Student: What surface does this antibody Fv cover on its target, the 50S ribosomal protein L7ae-like protein from Bacillales?

The target sequence is: MSYEKVFQANKTIIGTKQTVKAIPKNLVKEIFVALDADDRVIQPAIQTAKEHKVKITFVESKKELGKAVGLSVAAAVVALAV

The starting Fv is: VH: QVQLQQSGPELVKPGASVKMSCKASGYTFTFHDIGWVKQRTGQGLEWIGEIFPYIGLVYYNEKFKDKATLTADKSSNTAYMQLSSLTSEDSAVYFCARIVEEDDVRKWYWGQGTTVTVSS VL: DIELTQSPASLSASVGETVTITCRASGNVEDYVAWYQQKQGKSPQLLVYKASTLADGVPSRFSGSGSGTQYSLKINSLQPEDFGSYYCQHSEDQFETTFGGGTKLEIK

Modelled complex:
């Protein structure tokens, strides 16, 4: 599982709530979801992405996902913007 | 050595259901999607769907969503496909495949296939 | 949804000949095209991915090319073990995977 695509991304949306809002607006081309995150945190993003046929890529670690977008804290979900 | 070992041939009657298995070894089963494909005798390949075993997330070809049910058992490294309400149209070889994705490139590595024969 | 049209549906060629199989997509697939070889009674085996990248262990007489909606698989200096069926495939995510109708290659 690779974090490089997130690290190289020009525009990102961080977090489940913001990702869920952005997907129906066609602002999201792909989401990255950490498998060690709480299921209740990640499921709304997974379901919304699936409903809108937005690509879903899983990664192992929310700590590493947060690091890939320059955070000092974990990120359970990161969206790549269009 | 990576292997997908599929269950043996099935001879079944119309209207019945059949459940076949795809046992994985030699890699981390939960980290790769398992795809499923239908091939009727002398015909091409049709994508049925795929499953991400870590969380059981399933994606179906719309054509097959009422025919096929995909599941996975993480403890046995085994993916399953159940076909319901069998007709002669369902007679085919069914393949499972490990899907390895890097940089949006999806490479398929196939099991040996399970032959299903529906006969009245 | 993307449709893939392979041509020809079948062809016959002699050992040593060069053959080309084509795959036309109904829309731009951005090189997310793979080629699989299926020998009689066997499972498909990966030959080419990302339009032109040869899979590990595949002989260099195989090559893929193309862009946009038009893709090709070329087999130089055809060998007896090359007979079978060939399929192009498009897949870039978990929501859509499409195969071409196949090309049956018979060796004289």
């Amino acid at each position: 599982m690779s974090y490089e695509k997130v690290f190289q991304a020009n525009k990102t949306i961080i977090g489940t709530k913001q990702t869920v809002k952005a997907i129906p607006k066609n602002l999201v081309k792909e989401i990255f979801v950490a498998l060690d995150a709480d299921d209740r945190v990640i499921q709304p993003a997974i379901q919304t992405a699936k409903e809108h046929k937005v690509k879903i890529t899983f990664v192992e670690s929310k700590k590493e996902l947060g690091k890939a977008v320059g955070l000092s804290v974990a990120a359970a979900v990161v969206a790549l913007a269009v | 050595q990576v292997q997908l070992q599929q269950s043996g041939p099935e001879l079944v009657k119309p209207g019945a259901s059949v459940k076949m298995s795809c046992k994985a070894s030699g890699y981390t089963f939960t980290f790769h999607d398992i795809g499923w494909v239908k091939q009727r005798t002398g015909q091409g390949l049709e994508w049925i769907g795929e499953i991400f075993p870590y969380i059981g997330l399933v994606y179906y070809n719309e054509k097959f969503k009422d025919k096929a049910t995909l599941t996975a058992d993480k403890s046995s490294n085994t993916a399953y496909m159940q076909l319901s309400s069998l007709t002669s149209e369902d007679s085919a070889v069914y393949f499972c495949a490990r899907i390895v994705e890097e940089d949006d490139v999806r490479k398929w590595y196939w099991g040996q296939g399970t032959t299903v024969t529906v006969s009245s | 949804d993307i449709e893939l049209t392979q041509s020809p549906a079948s062809l016959s060629a002699s050992v040593g000949e060069t053959v080309t199989i084509t795959c036309r997509a109904s829309g731009n697939v951005e090189d997310y095209v793979a080629w699989y070889q299926q020998k009689q009674g066997k499972s498909p085996q990966l030959l080419v991915y990302k339009a032109s990248t040869l899979a590990d262990g595949v002989p260099s007489r195989f090559s893929g090319s193309g862009s946009g909606t038009q893709y090709s698989l070329k087999i130089n200096s055809l060998q007896p073990e090359d007979f079978g069926s060939y399929y192009c495939q498009h897949s870039e995510d978990q929501f859509e995977t499409t195969f071409g109708g196949g090309t049956k290659l018979e060796i004289k």

Tutor: It covers a hydrophobic patch of Leu35, Ile46 and Phe58, and a neighboring stretch bearing Lys50, Lys53 and Lys55. CDR-H2 lies over the patch, while CDR-H3 and CDR-L3 meet around Lys55. Antibody residues are marked VH or VL and numbered sequentially along each chain; unmarked residues are the target's. All structures and binding effects here are computed, and only experiments could confirm them.

Student: What does VH Y59V/VL Q94D do?

Tutor: Predicted affinity is much lower. In the starting design, our baseline, VH Tyr59 rests against Lys50 and VL Gln94 hydrogen-bonds to the Ile56 backbone. Both replacements are shorter and may not reach, but the variant has no reliable placement to check.

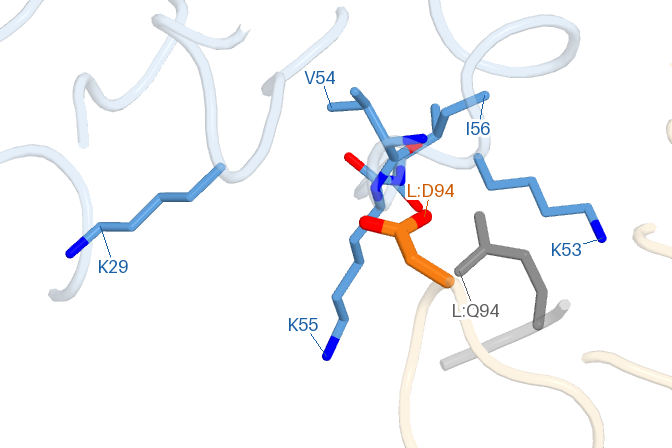
VL Q94D overlaid on the baseline pose near Lys55 and Ile56, with the old side chain gray, the new orange and target residues blue. Throughout, dashed lines are the polar contacts of just the one model drawn; the text counts only contacts that most of the models share.

Student: And VH V58N/VL D93E?

Tutor: The calculation strongly disfavors it. VH Val58 bonds to Lys50 through its backbone, and VL Asp93 leans on Lys55. Both contacts seem compatible with the replacements, so they don't explain the result, and the variant's position is uncertain.

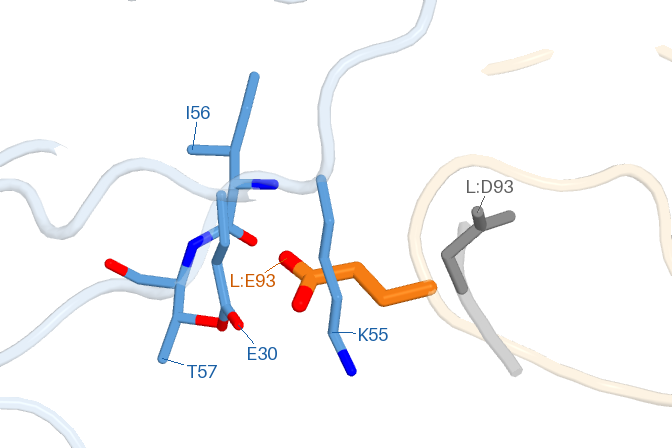
VL D93E overlaid on the baseline pose near the target's Glu30, Lys55 and Thr57.

Student: How about VH F31H/L57I?

Tutor: Predicted affinity is higher, and this becomes the baseline. VH His31 keeps the phenylalanine's contact with Glu60 and adds a hydrogen bond, plausibly a better match for a carboxylate. VH Ile57 retains Lys50 and Phe58 but leaves Ile46. Neither mutation can be credited separately.

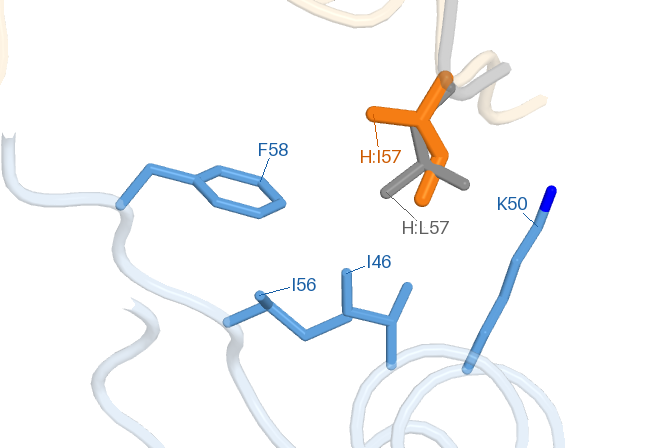
VH L57I with Ile46, Lys50 and Phe58.

Student: What happens with VH E101W/VL Q94W?

Tutor: It is predicted to be very damaging. No dependable complex emerges, but tryptophan cannot reproduce VH Glu101's salt bridge to Lys55, and its bulk may disrupt the bond VL Gln94 makes to Ile56.

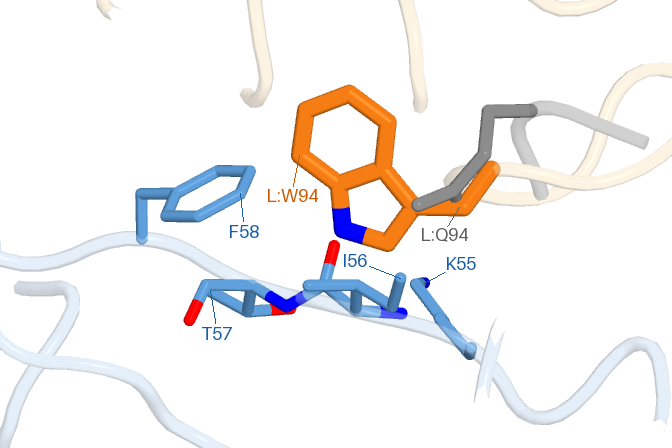
VL Q94W overlaid on the baseline pose beside Lys55, Ile56 and Phe58.

Student: And VL Q94I alone?

Tutor: Predicted affinity is again far lower, with no trustworthy pose. This isolates the position. Isoleucine's side chain cannot hydrogen-bond, which suggests that glutamine's amide reaching the Ile56 backbone matters.

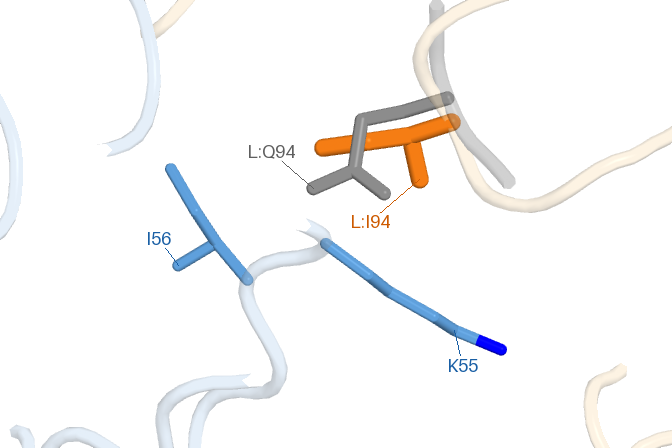
VL Q94I overlaid on the baseline pose near Lys55 and Ile56.

Student: What about VH I55Y/VH E102T/VL E92Y?

Tutor: The calculation favors it, and all three mutations carry forward. VH Tyr55 reaches Leu35 and Ile42 as well as Phe58, the isoleucine's only partner. VL Tyr92 keeps the backbone bond to Lys55 and now also lies against that residue. VH position 102 has no lasting contact before or after. Meanwhile, VH His31 meets Leu35, and VH Tyr54 bonds to its backbone. Broader nonpolar coverage probably helps.

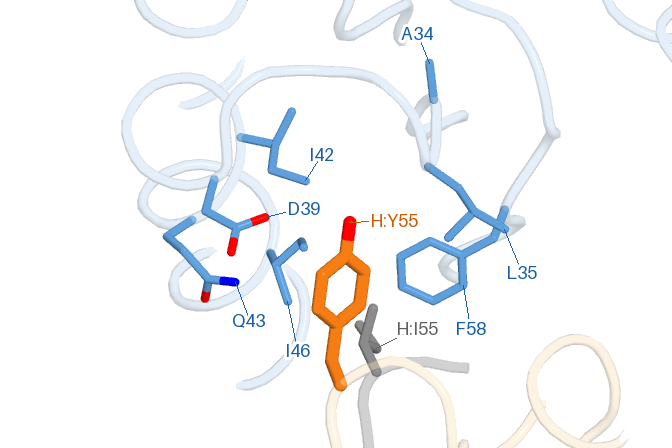
VH I55Y with Leu35, Ile42, Ile46 and Phe58.

Student: What does VL F95Y do?

Tutor: Predicted affinity is much lower. The ring still meets Lys50, Lys53 and Val54, and tyrosine adds a hydrogen bond to the Val54 backbone, while VH Ile57 loses Phe58. Those changes hardly explain so large a drop.

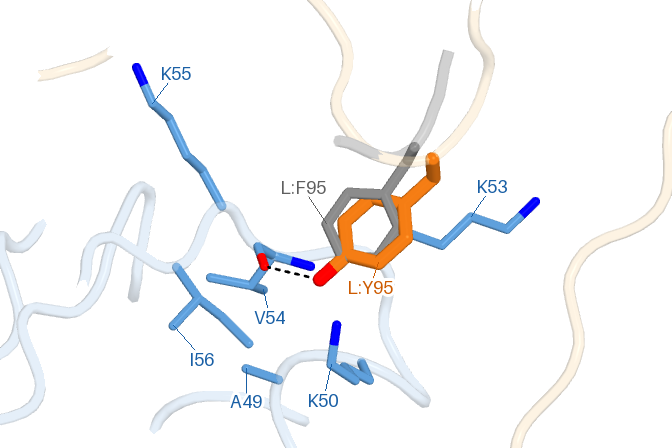
VL F95Y with Lys50, Lys53 and Val54.

Student: And VH F52D/VH E101M/VL Y92G?

Tutor: This design is strongly disfavored by the calculation and cannot be placed with confidence. It puts a charge where VH Phe52 covers Leu35 and Phe58, and removes both a salt bridge and a ring from Lys55. Any of these could be costly.

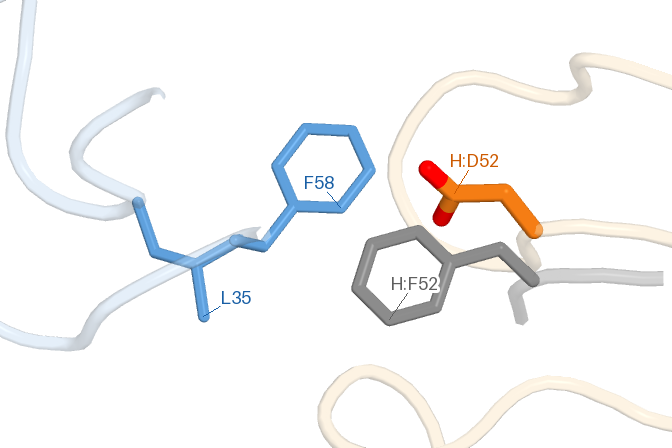
VH F52D with Leu35 and Phe58.

Student: How does VH F52I/VL Y92M/VL D93T fare?

Tutor: It is predicted to be highly damaging. VH Ile52 keeps Phe58 but loses Leu35, VL Met92 retains only the backbone bond to Lys55, and VL Thr93 still touches Lys55. VH Tyr55 trades Leu35 for Ile46, which VH Ile57 also reaches, and VL Phe95 loses Lys50. Uncovering Leu35 may be part of the cost.

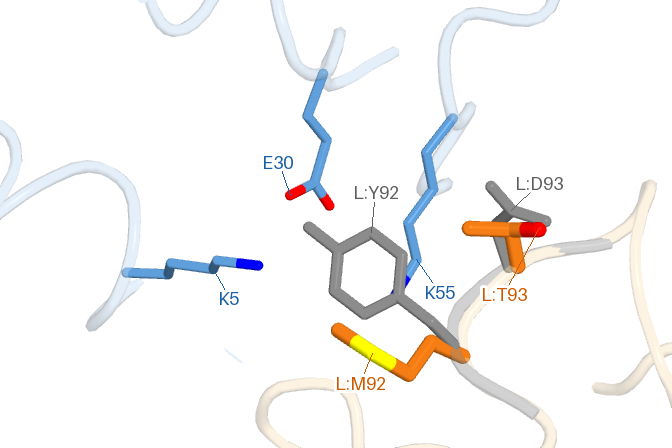
VL Y92M/D93T near the target's Lys5, Glu30 and Lys55.

Student: What about VL E30N/F95Y?

Tutor: The pair is predicted to be tolerated, with about the same affinity, so the baseline stays. VL Tyr95 again bonds to Val54, and VH Ile57 again loses Phe58. VL position 30 has no persistent contact either way, leaving the contrast with VL F95Y alone unexplained.

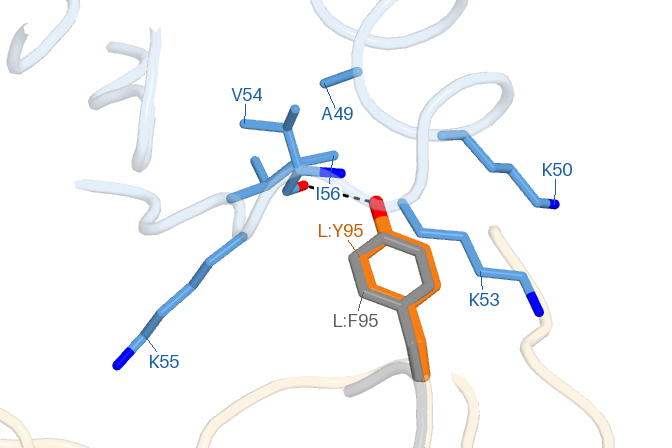
VL F95Y, from the VL E30N/F95Y design, with Lys50, Lys53 and Val54.

Student: And VH Y59Q/VL Y92N?

Tutor: Predicted affinity is far lower, and the binding geometry is unresolved. Amides replace the rings that rest on Lys50 and Lys55. Lysine has a long hydrocarbon stem, which an aromatic face probably covers better.

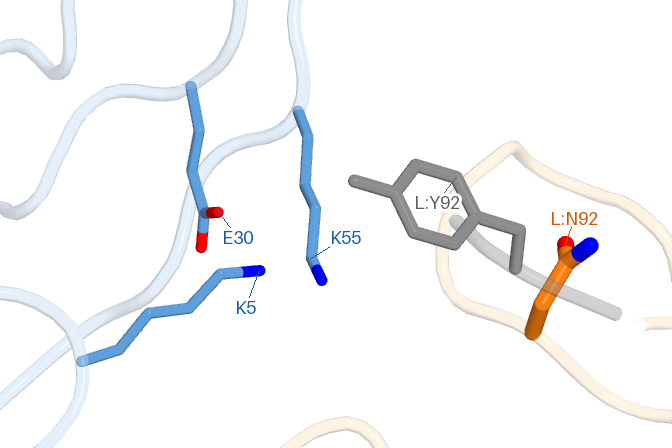
VL Y92N near the target's Lys5, Glu30 and Lys55.

Student: What comes of VH F52L/VH I57A/VL Y92R?

Tutor: The calculation heavily disfavors it. VH Leu52 holds Phe58 but not Leu35, and VH Tyr55 again shifts from Leu35 to Ile46. VH Ala57 gives up Lys50 and Phe58. VL Arg92 loses the backbone bond and only grazes Lys55, perhaps through charge repulsion.

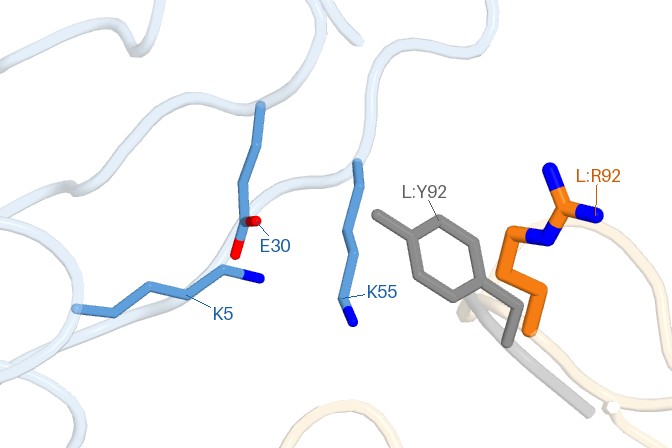
VL Y92R near the target's Lys5, Glu30 and Lys55.

Student: And VH D33F?

Tutor: It is predicted to be advantageous and joins the baseline. The aspartate makes no stable contact, whereas VH Phe33 sits against Phe58, probably extending the hydrophobic cover. VH Ile57 loses Phe58, but VH Tyr55 gains Ile46 and VH Asp103 bonds to Ser2. The gain belongs to this single mutation, though some may be indirect.

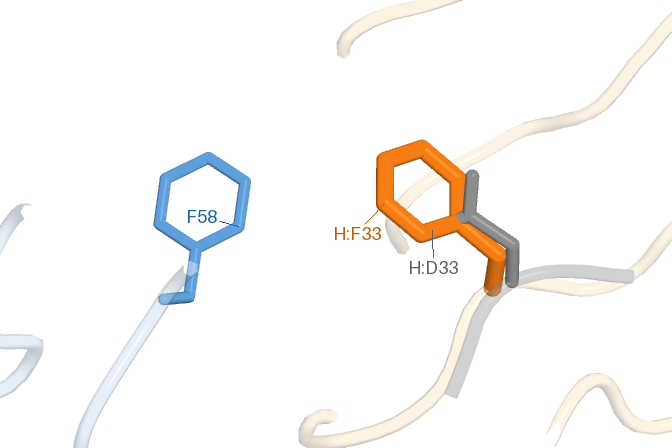
VH D33F with Phe58.

Student: What does VH H31G/Y54L do?

Tutor: Predicted affinity is lower. In this baseline, VH His31 touches Met1, Leu35 and Glu60, while VH Tyr54 lies on Leu35 and bonds to its backbone. Both replacements merely brush Leu35, and VH Tyr55 loses it too. A new contact from VL Gln94 to Ile56 apparently cannot compensate.

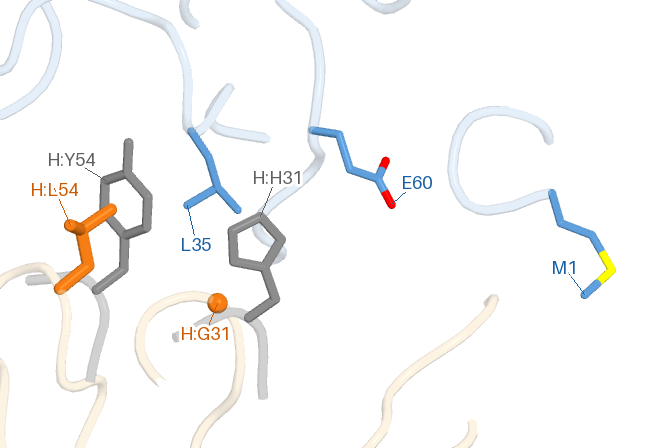
VH H31G/Y54L with Met1, Leu35 and Glu60.

Student: How about VH V58I/VH D103G/VL D93G?

Tutor: The calculation disfavors it. VH Ile58 preserves the backbone bond to Lys50, and VH Ile57 regains Phe58. However, VH Gly103 loses the Ser2 hydrogen bond, VL Gly93 scarcely reaches Lys55, and VL Tyr92's backbone bond disappears. The glycines may loosen both loops, besides removing acids near lysines.

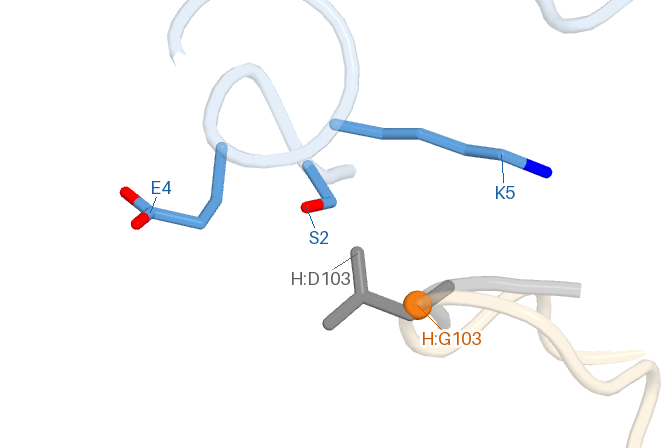
VH D103G with Ser2, Glu4 and Lys5.

Student: And VH Y59W?

Tutor: Predicted affinity is essentially unchanged, so tyrosine stays. Tryptophan rests on Lys50 just as tyrosine does, and VL Gln94 adds contact with Ile56. Either ring seems adequate.

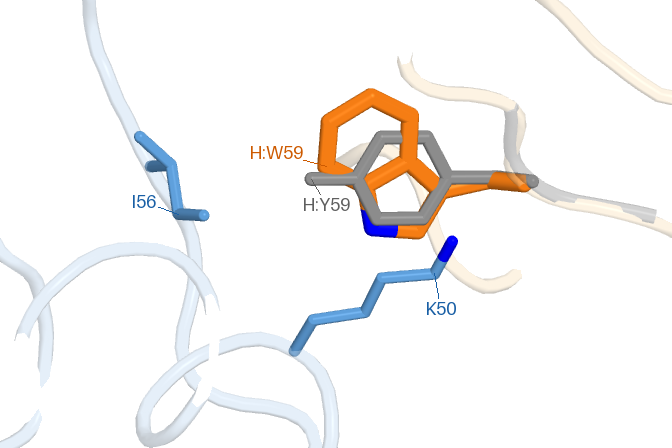
VH Y59W with Lys50 and Ile56.

Student: Which design is best overall?

Tutor: The one combining VH F31H/D33F/I55Y/L57I/E102T with VL E92Y. Its predicted affinity is much higher than the starting design's, and its interface is modelled with confidence.

Its sequence is: VH: QVQLQQSGPELVKPGASVKMSCKASGYTFTHHFIGWVKQRTGQGLEWIGEIFPYYGIVYYNEKFKDKATLTADKSSNTAYMQLSSLTSEDSAVYFCARIVETDDVRKWYWGQGTTVTVSS VL: DIELTQSPASLSASVGETVTITCRASGNVEDYVAWYQQKQGKSPQLLVYKASTLADGVPSRFSGSGSGTQYSLKINSLQPEDFGSYYCQHSYDQFETTFGGGTKLEIK

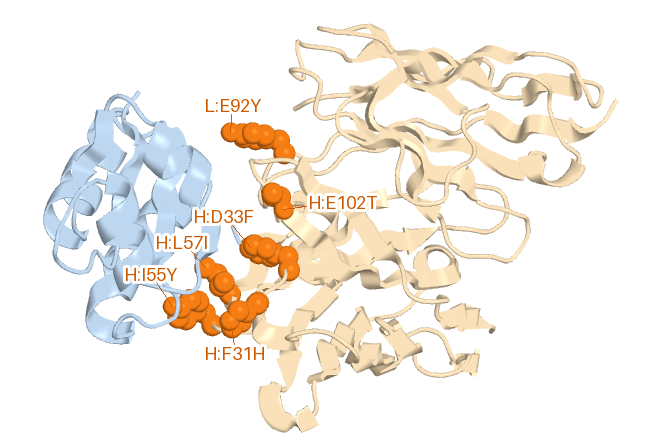
The final complex, with the target pale blue, the Fv pale orange and side chains that differ from the start as orange spheres.

Student: So what does this target want from a binder?

Tutor: The predictions favor aromatic cover over Leu35, Phe58 and the adjacent helix, supplied by VH Phe33, Phe52, Tyr54 and Tyr55, with VH His31 at the edge by Glu60. They favor rings along the lysine stems: tyrosine or tryptophan at VH 59, VL Tyr92 and VL Phe95. The lysine charges pair with acids, VH Glu101 with Lys55 and VH Asp104 with Lys5 and Lys55, although the latter also sits near the target's like-charged Glu30. VL Gln94 is worth keeping for its bond to the Ile56 backbone.

The calculation disfavors designs that uncover Leu35, strip rings or acids from around Lys55, or replace VL Gln94. Most of those carry several mutations, so individual blame is tentative. And as VL F95Y shows, an extra hydrogen bond need not raise predicted affinity.